# Tuning a nanobody against a Hymenobacter DinB family protein

The starting design is a nanobody that sits across a largely helical surface of a DinB family protein from an unclassified Hymenobacter. Structures and binding outcomes here all come from computation, with no measurements behind them.

Target sequence: MNHEKTIVDLILSQFEGKVQQTTAVFTALGAEAAQVPVAPDRNTVGYLLGHLVAVHDKLLEGLSLGERLHPEWDGLFLAPQQAGAAYPPYQELLAAWQQVNAALVAGFATLSVADWLTKHAYVSDADFAHEPHRNKLNLLLSRTGHLFHHGGQLALVKR

Starting nanobody: QVQLVESGGGSVQAGGSLRLSCAASGKTSSINAYGWFRQAPGKEREGVAALDLIDQFLYYADSVKGRFTVSLDNAKNTVYLQMNSLKPEDTALYYCAAAKESLRYGIRESRFDYWGQGTQVTVSA

Co-folded model of the target and the binder:
């Protein structure tokens, strides 16, 4: 039994399972919920969908799994929610969410256990030599935590 | 290659306000966080405020909480520090910084990859 493979597979399973759950939540909420805030004076469902698309799209870059699919959305969704901003339609964001995550999952299949322990794209070789925990697996784990965080916020919204 | 240029520094009386600006140019898509640091004469440079674009986390030093606000104008690639109720102890050279990684544990200058030249803020009694 290869313990490293088991650890990698556990982390991949958590990410992929939460992606599936989060997709179901956004689908059930639908475009009618796009303007509903998750709590008073907090982000709307529609904004969070776009934000999660942008974060997972940047994860493609961080894991070196291919070209960004929606880099044009960083200005809208990797910035605080802005009143009056023209956001893409909910259904377009949901389609992009599924597209980006499918690309991620396909990319995961191309990485060996050893690949997961190499540096991610945002750390220099010099820093990695002294901080080997700044690897691709740790980056994925960080984004899995981020997804669980917003998933918890979304769970409070009535369906 | 990211360049950061601060502006908006100056002199003000205690109780006054200033808004610092930091215009980012170059490969700004590589930025995952912005921060503001300051260095008073004879003191170590300290983190003042930060905005994490991934986790959407805002950090403020205890000494500035409730008085300073960090914000981002995405159309202009410009981060701001609104400083209200200024005190003489806020006198310092203020630096804008940007990081290629999301921040984990508050604001640490070692996590920032790009730095501005600084803008002076002077608060008179």
């Amino acid at each position: 039994m290869n313990h490293e493979k088991t650890i990698v597979d556990l982390i991949l399973s958590q990410f992929e399972g939460k992606v599936q759950q989060t997709t179901a939540v956004f689908t059930a909420l639908g475009a009618e919920a796009a303007q509903v805030p998750v709590a008073p004076d907090r982000n709307t469902v529609g904004y969070l969908l776009g934000h999660l698309v942008a974060v997972h799209d940047k994860l493609l870059e961080g894991l070196s799994l291919g070209e960004r699919l929606h880099p044009e959305w960083d200005g809208l969704f990797l910035a605080p929610q802005q009143a009056g901003a023209a956001y893409p339609p909910y259904q377009e964001l949901l389609a992009a969410w599924q597209q980006v995550n499918a690309a991620l999952v396909a990319g995961f299949a191309t990485l060996s256990v050893a690949d997961w322990l190499t540096k991610h794209a945002y750390v220099s070789d010099a820093d990695f030599a002294h901080e080997p925990h700044r690897n691709k697996l740790n980056l994925l784990l960080s984004r899995t935590g981020h997804l669980f965080h917003h998933g918890g916020q979304l769970a409070l919204v009535k369906r | 290659q990211v360049q950061l240029v601060e502006s908006g520094g100056g002199s003000v009386q205690a109780g006054g306000s200033l808004r610092l600006s930091c215009a980012a140019s170059g490969k700004t898509s590589s930025i995952n966080a912005y921060g503001w640091f300051r260095q008073a004469p004879g003191k170590e440079r300290e983190g003042v405020a930060a905005l994490d674009l991934i986790d959407q986390f805002l950090y403020y030093a205890d000494s500035v909480k409730g008085r300073f606000t960090v914000s981002l104008d995405n159309a202009k690639n410009t981060v701001y520090l609104q400083m209200n109720s200024l005190k003489p102890e806020d006198t310092a050279l203020y630096y804008c910084a940007a990081a290629k990684e999301s921040l984990r544990y508050g604001i640490r200058e070692s996590r920032f990859d790009y730095w501005g030249q600084g803008t002076q803020v002077t608060v008179s009694a």

Numbering is sequential along each chain, not by an antibody scheme. In CDR2, the backbone of I54 hydrogen-bonds to target H51 and H146. CDR1 holds target K58, E101 in CDR3 engages target H120 and R134, and framework residues L72 and N74 lean on the stretch around target A79.

Each candidate is built on and compared with the parent sequence, meaning the best design so far. All mutations are in the nanobody.

## Across the three CDRs

The first candidate is Q56N/K100R/Y105G. Q56 in CDR2 lies against target Y47 and H51 and hydrogen-bonds to the tyrosine. In CDR3, K100 grazes target Y122, and Y105 has no lasting contact. Predicted affinity is about unchanged, so the parent sequence stays. N56 loses target Y47, while R100 rests on target Y122 and hydrogen-bonds to the neighboring A121 backbone. The loss and gain may cancel.

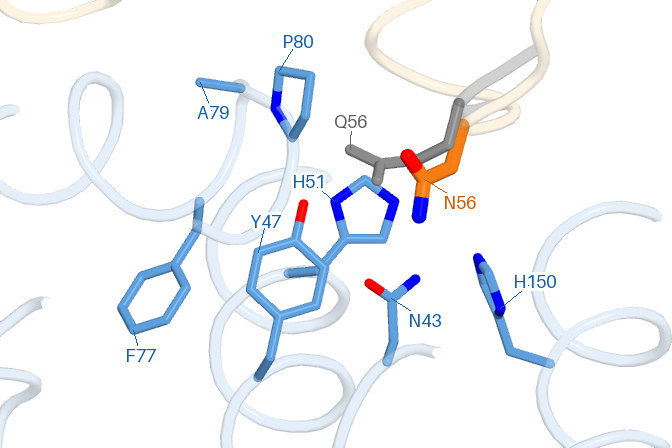
Q56N beside target Y47 and H51, with the old side chain gray, the new one orange and target residues blue. The close-ups each come from a single predicted structure, whose polar contacts are dashed; the discussion ignores those that don't recur across predictions.

Next is S29T, at a CDR1 residue whose backbone hydrogen-bonds to target K58. Computed binding holds level, and the mutation is not kept. Threonine preserves the bond, as expected of a main-chain interaction, though binder L72 slips off target P80.

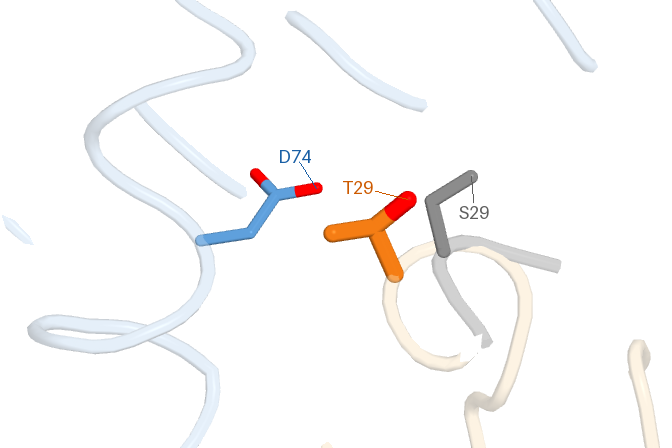
S29T, shown with target D74.

In L53I/I54P/K100G, L53 and K100 start with only light contacts, whereas I54 nestles against target V55, R143 and H146. The modelled interaction gets weaker. P54 keeps the backbone hydrogen bonds but packs only against target V55. That lost packing may outweigh I53 settling on target L78 and some new CDR1 contacts.

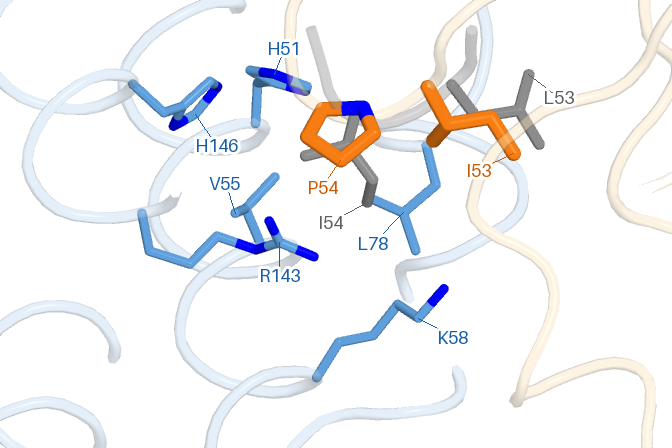
I54P and L53I among target V55, L78, R143 and H146.

N32E/Q56L replaces two hydrogen-bonding amides: N32 in CDR1, partnered with target K58, and Q56, partnered with target Y47. Predicted affinity rises, and this becomes the parent sequence. E32 forms salt bridges with target K58 and R143, while L56 lies against target Y47, H51 and H150. An acid between two positive charges and a hydrocarbon against rings both make sense, but their contributions cannot be separated here.

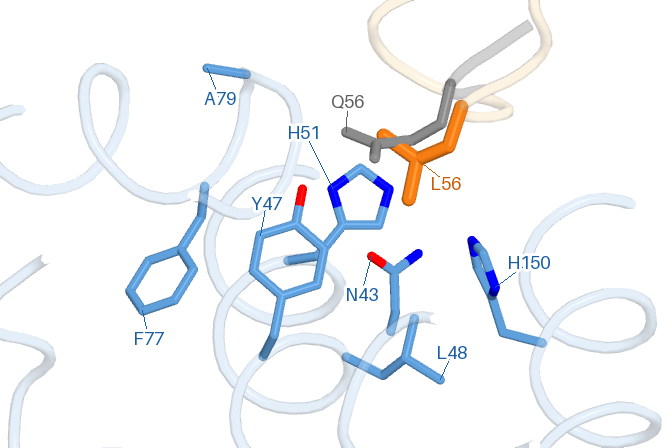
Q56L with target Y47, H51 and H150.

K100L alters a lysine that now rests on target Y122 and hydrogen-bonds to its backbone. The swap is computed to be favorable and is carried forward. Leucine keeps the packing without the hydrogen bond, and binder I54 loses touch with target R143. Plausibly, a neutral hydrophobic side chain suits the tyrosine better than a positive one so near target R134.

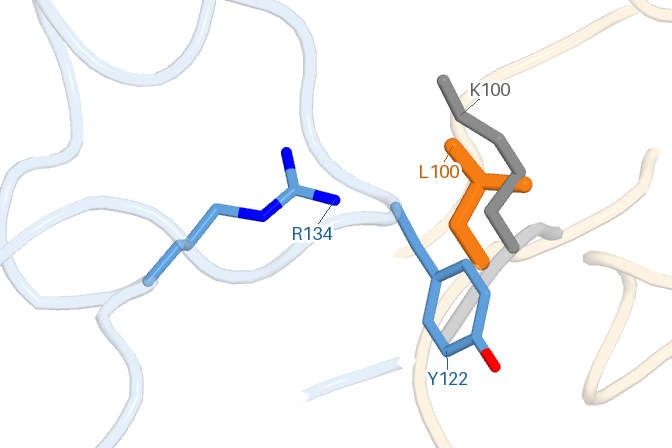
K100L alongside target Y122 and R134.

## CDR2 and the histidine-rich surface

S29T/L56Y revisits the backbone contact with target K58 and changes the leucine against target Y47, H51 and H150. Computed binding goes down sharply. Y56 keeps both histidines but trades target Y47 for L48. Since S29T alone made little difference earlier, the likelier cause is a tyrosine too bulky or rigid for this site.

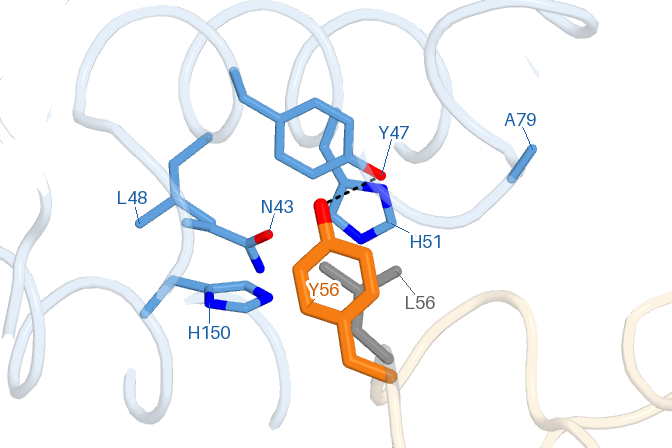
L56Y amid target Y47, L48, H51 and H150.

Now take I54Y/D55S/D113H. I54 contacts target V55 and H146, and D55 only brushes the nearby histidines. D113 in CDR3 forms a salt bridge with target R134, close to the like-charged target D127. Predicted affinity falls. Y54 adds contacts with target R143 and H150, and S55 engages target H149. However, the D113 salt bridge disappears, binder E32 loses target K58, and L100 leaves target Y122. The local gains seem to cost too much elsewhere.

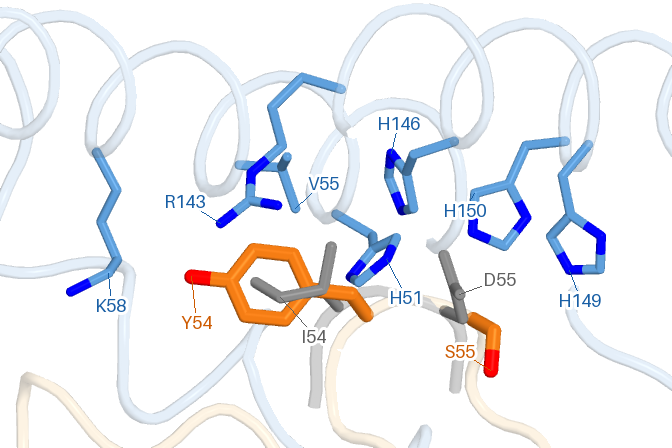
I54Y and D55S with target R143, H146, H149 and H150.

L53I/D55Y/L58T stays within CDR2, where L53 touches target L78, D55 skims target H146, H149 and H150, and L58 has no regular partner. The modelled interaction gets stronger, and all three mutations enter the parent sequence. Y55 lies against target H146 and H149 and hydrogen-bonds to the H146 backbone. Binder K27 and S29 also pick up target E61. Contacts at binder positions 53 and 58 are unchanged, so the new ring is an appealing explanation, though it is never tested alone.

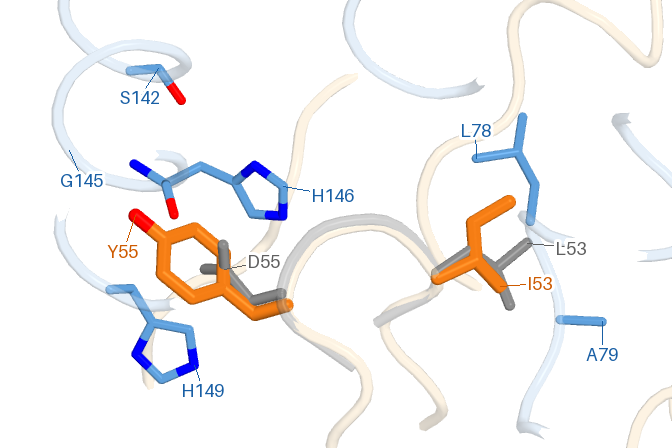
D55Y and L53I near target L78, H146 and H149.

I53Y/I54L/L100W changes three hydrophobic contacts: I53 on target L78, I54 on target V55, K58 and H146, and L100 on target Y122. The combination is computed to be strongly unfavorable. Y53 and L54 keep broadly similar partners, but W100 moves to target H133 and R134, and CDR1 lets go of target E61. The larger rings may shift how the loops sit.

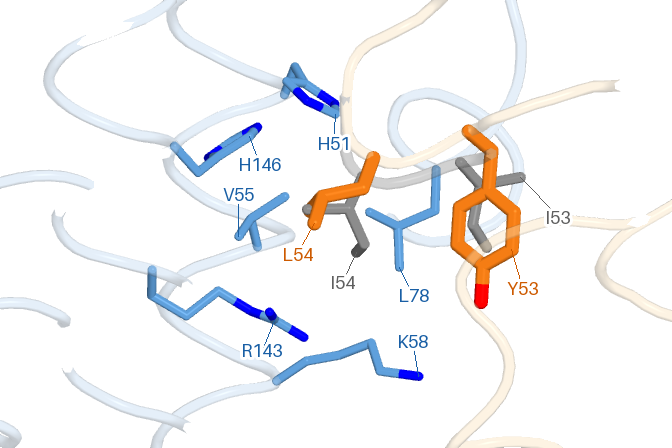
I54L and I53Y with target V55, K58, L78 and H146.

Y55D/L56Q restores two starting residues, replacing the tyrosine on target H146 and H149 and the leucine on target Y47 and H51. Predicted affinity falls steeply. Q56 regains its hydrogen bond to target Y47, but D55 hardly reaches the histidines, and the contacts with target E61 vanish. This surface appears to value packing over that polar bond.

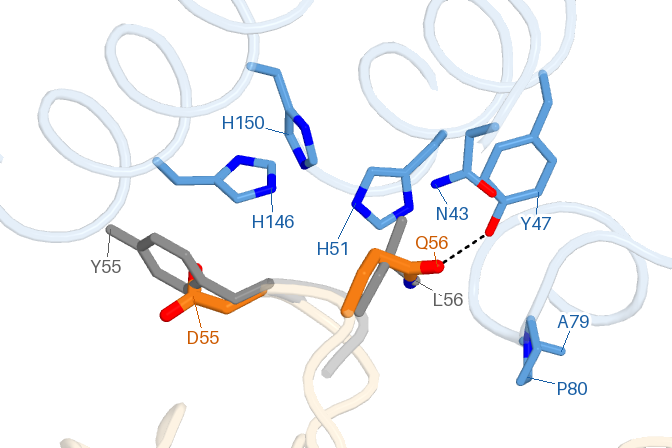
L56Q and Y55D beside target Y47, H51 and H146.

## CDR1 and the charged flanks

In K27L/L56A/L100I, the outgoing K27 forms a salt bridge with target E61, L56 touches target Y47 and H51, and L100 touches target Y122. Computed binding goes down. L27 now meets target Y122, while I100 shifts to target R134. A56 retains both neighbors and adds a backbone hydrogen bond to target N43. Losing the CDR1 salt bridges to target E61 and K58 probably contributes.

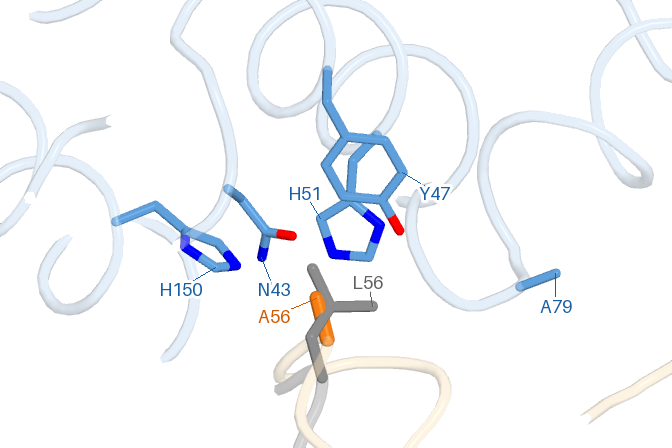
L56A with target N43, Y47 and H51.

E32Y/I53L exchanges the glutamate bridging target K58 and R143, along with the isoleucine on target L78. Here the modelled interaction gets much weaker. Y32 touches target K58 and hydrogen-bonds to target Y122 but cannot form salt bridges. L53 still reaches target L78, while contacts with target E61 and V55 are lost. The missing negative charge is the leading suspect.

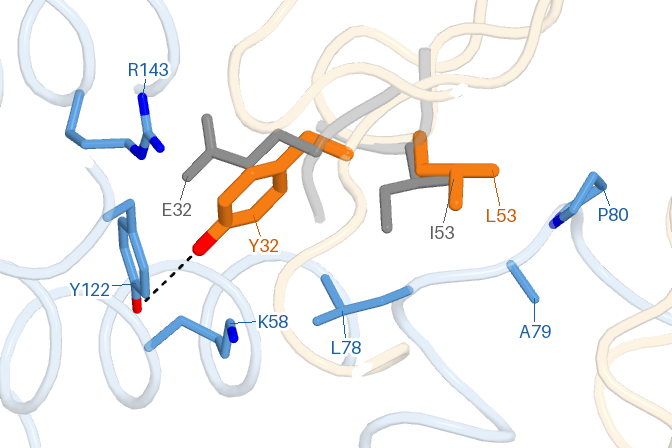
E32Y and I53L among target K58, L78, Y122 and R143.

For S30K/R104H/D113S, the existing contacts are S30 against target Y122, R104 lightly on target S142, and D113 paired with target R134. This set is computed to be unfavorable. H104 gains a hydrogen bond to target S142, but K30 leaves the tyrosine, S113 has no steady partner, and CDR1 loses its bonds to target E61. Binder E101 also stops packing against target R134. One new bond seemingly cannot cover those losses.

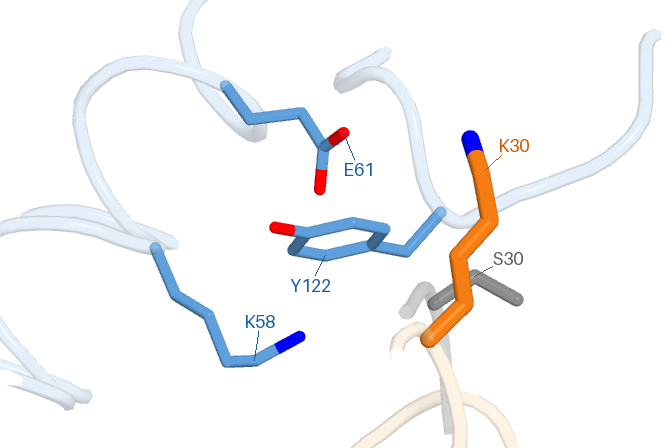
S30K with target K58, E61 and Y122.

## The site beside target Y47 and H51

L56N, on its own, puts an amide where leucine rests against target Y47 and H51. Predicted affinity falls. N56 hydrogen-bonds to the tyrosine but packs against neither ring, and the CDR1 bonds to target E61 go too. The two side chains are similar in size, which suggests that nonpolar character matters here.

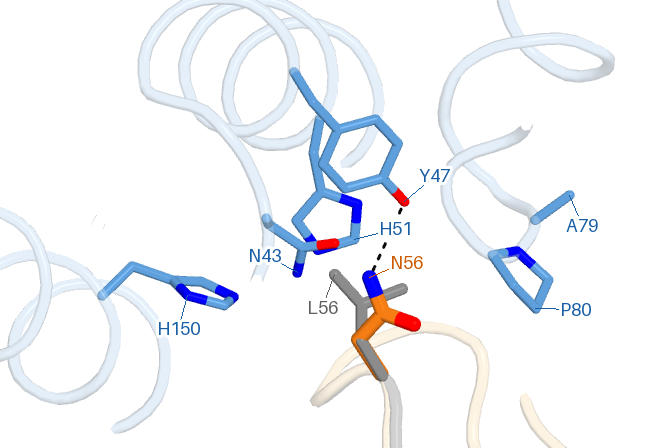
L56N next to target Y47 and H51.

L56I replaces the same leucine, on the same two rings, with its isomer. Computed binding barely moves, and the parent sequence keeps leucine. I56 contacts target H51, A79 and P80, so alternative hydrophobic packing apparently makes up for leaving target Y47.

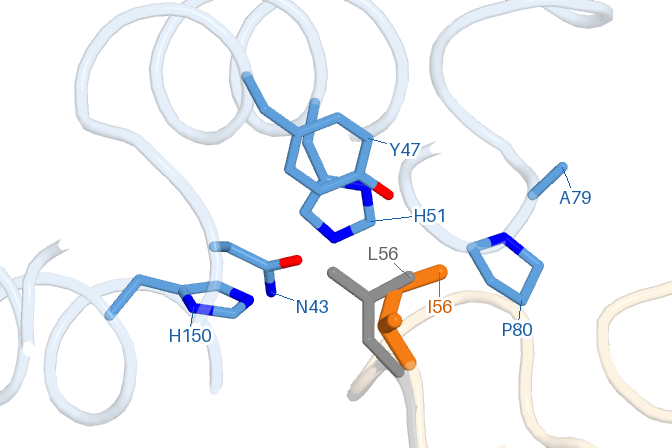
L56I with target Y47, H51, A79 and P80.

## The whole interface

The best design carries N32E/L53I/D55Y/Q56L/L58T/K100L. Its predicted affinity is far above that of the starting nanobody, and its interface is modelled with confidence.

Final nanobody: QVQLVESGGGSVQAGGSLRLSCAASGKTSSIEAYGWFRQAPGKEREGVAALDIIYLFTYYADSVKGRFTVSLDNAKNTVYLQMNSLKPEDTALYYCAAALESLRYGIRESRFDYWGQGTQVTVSA

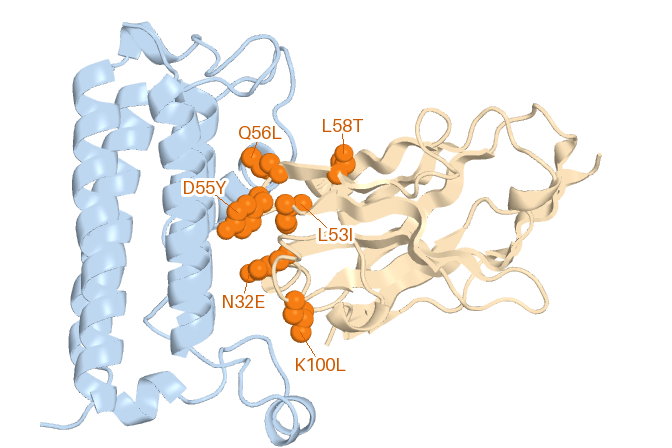
The final complex, with the target pale blue, the nanobody pale orange and side chains that differ from the start as orange spheres.

The predictions favor a closely packed CDR2. That means isoleucine at 54, with its backbone bonded to target H51 and H146, tyrosine at 55 against target H146 and H149, and leucine or isoleucine at 56. In CDR3, they favor leucine at 100 against target Y122. Positions 56 and 100 have support from single mutations, while the other preferences are inferred from combinations and contacts.

Around that core, the models favor complementary charges: E32 between target K58 and R143, K27 by target E61, and E101 and D113 by target R134. They argue against asparagine or tyrosine at 56, and against combinations that put large rings at 53, 54 or 100 or remove those salt bridges. On this target, an extra hydrogen bond is generally predicted to be a poor trade for established packing or a charge pair.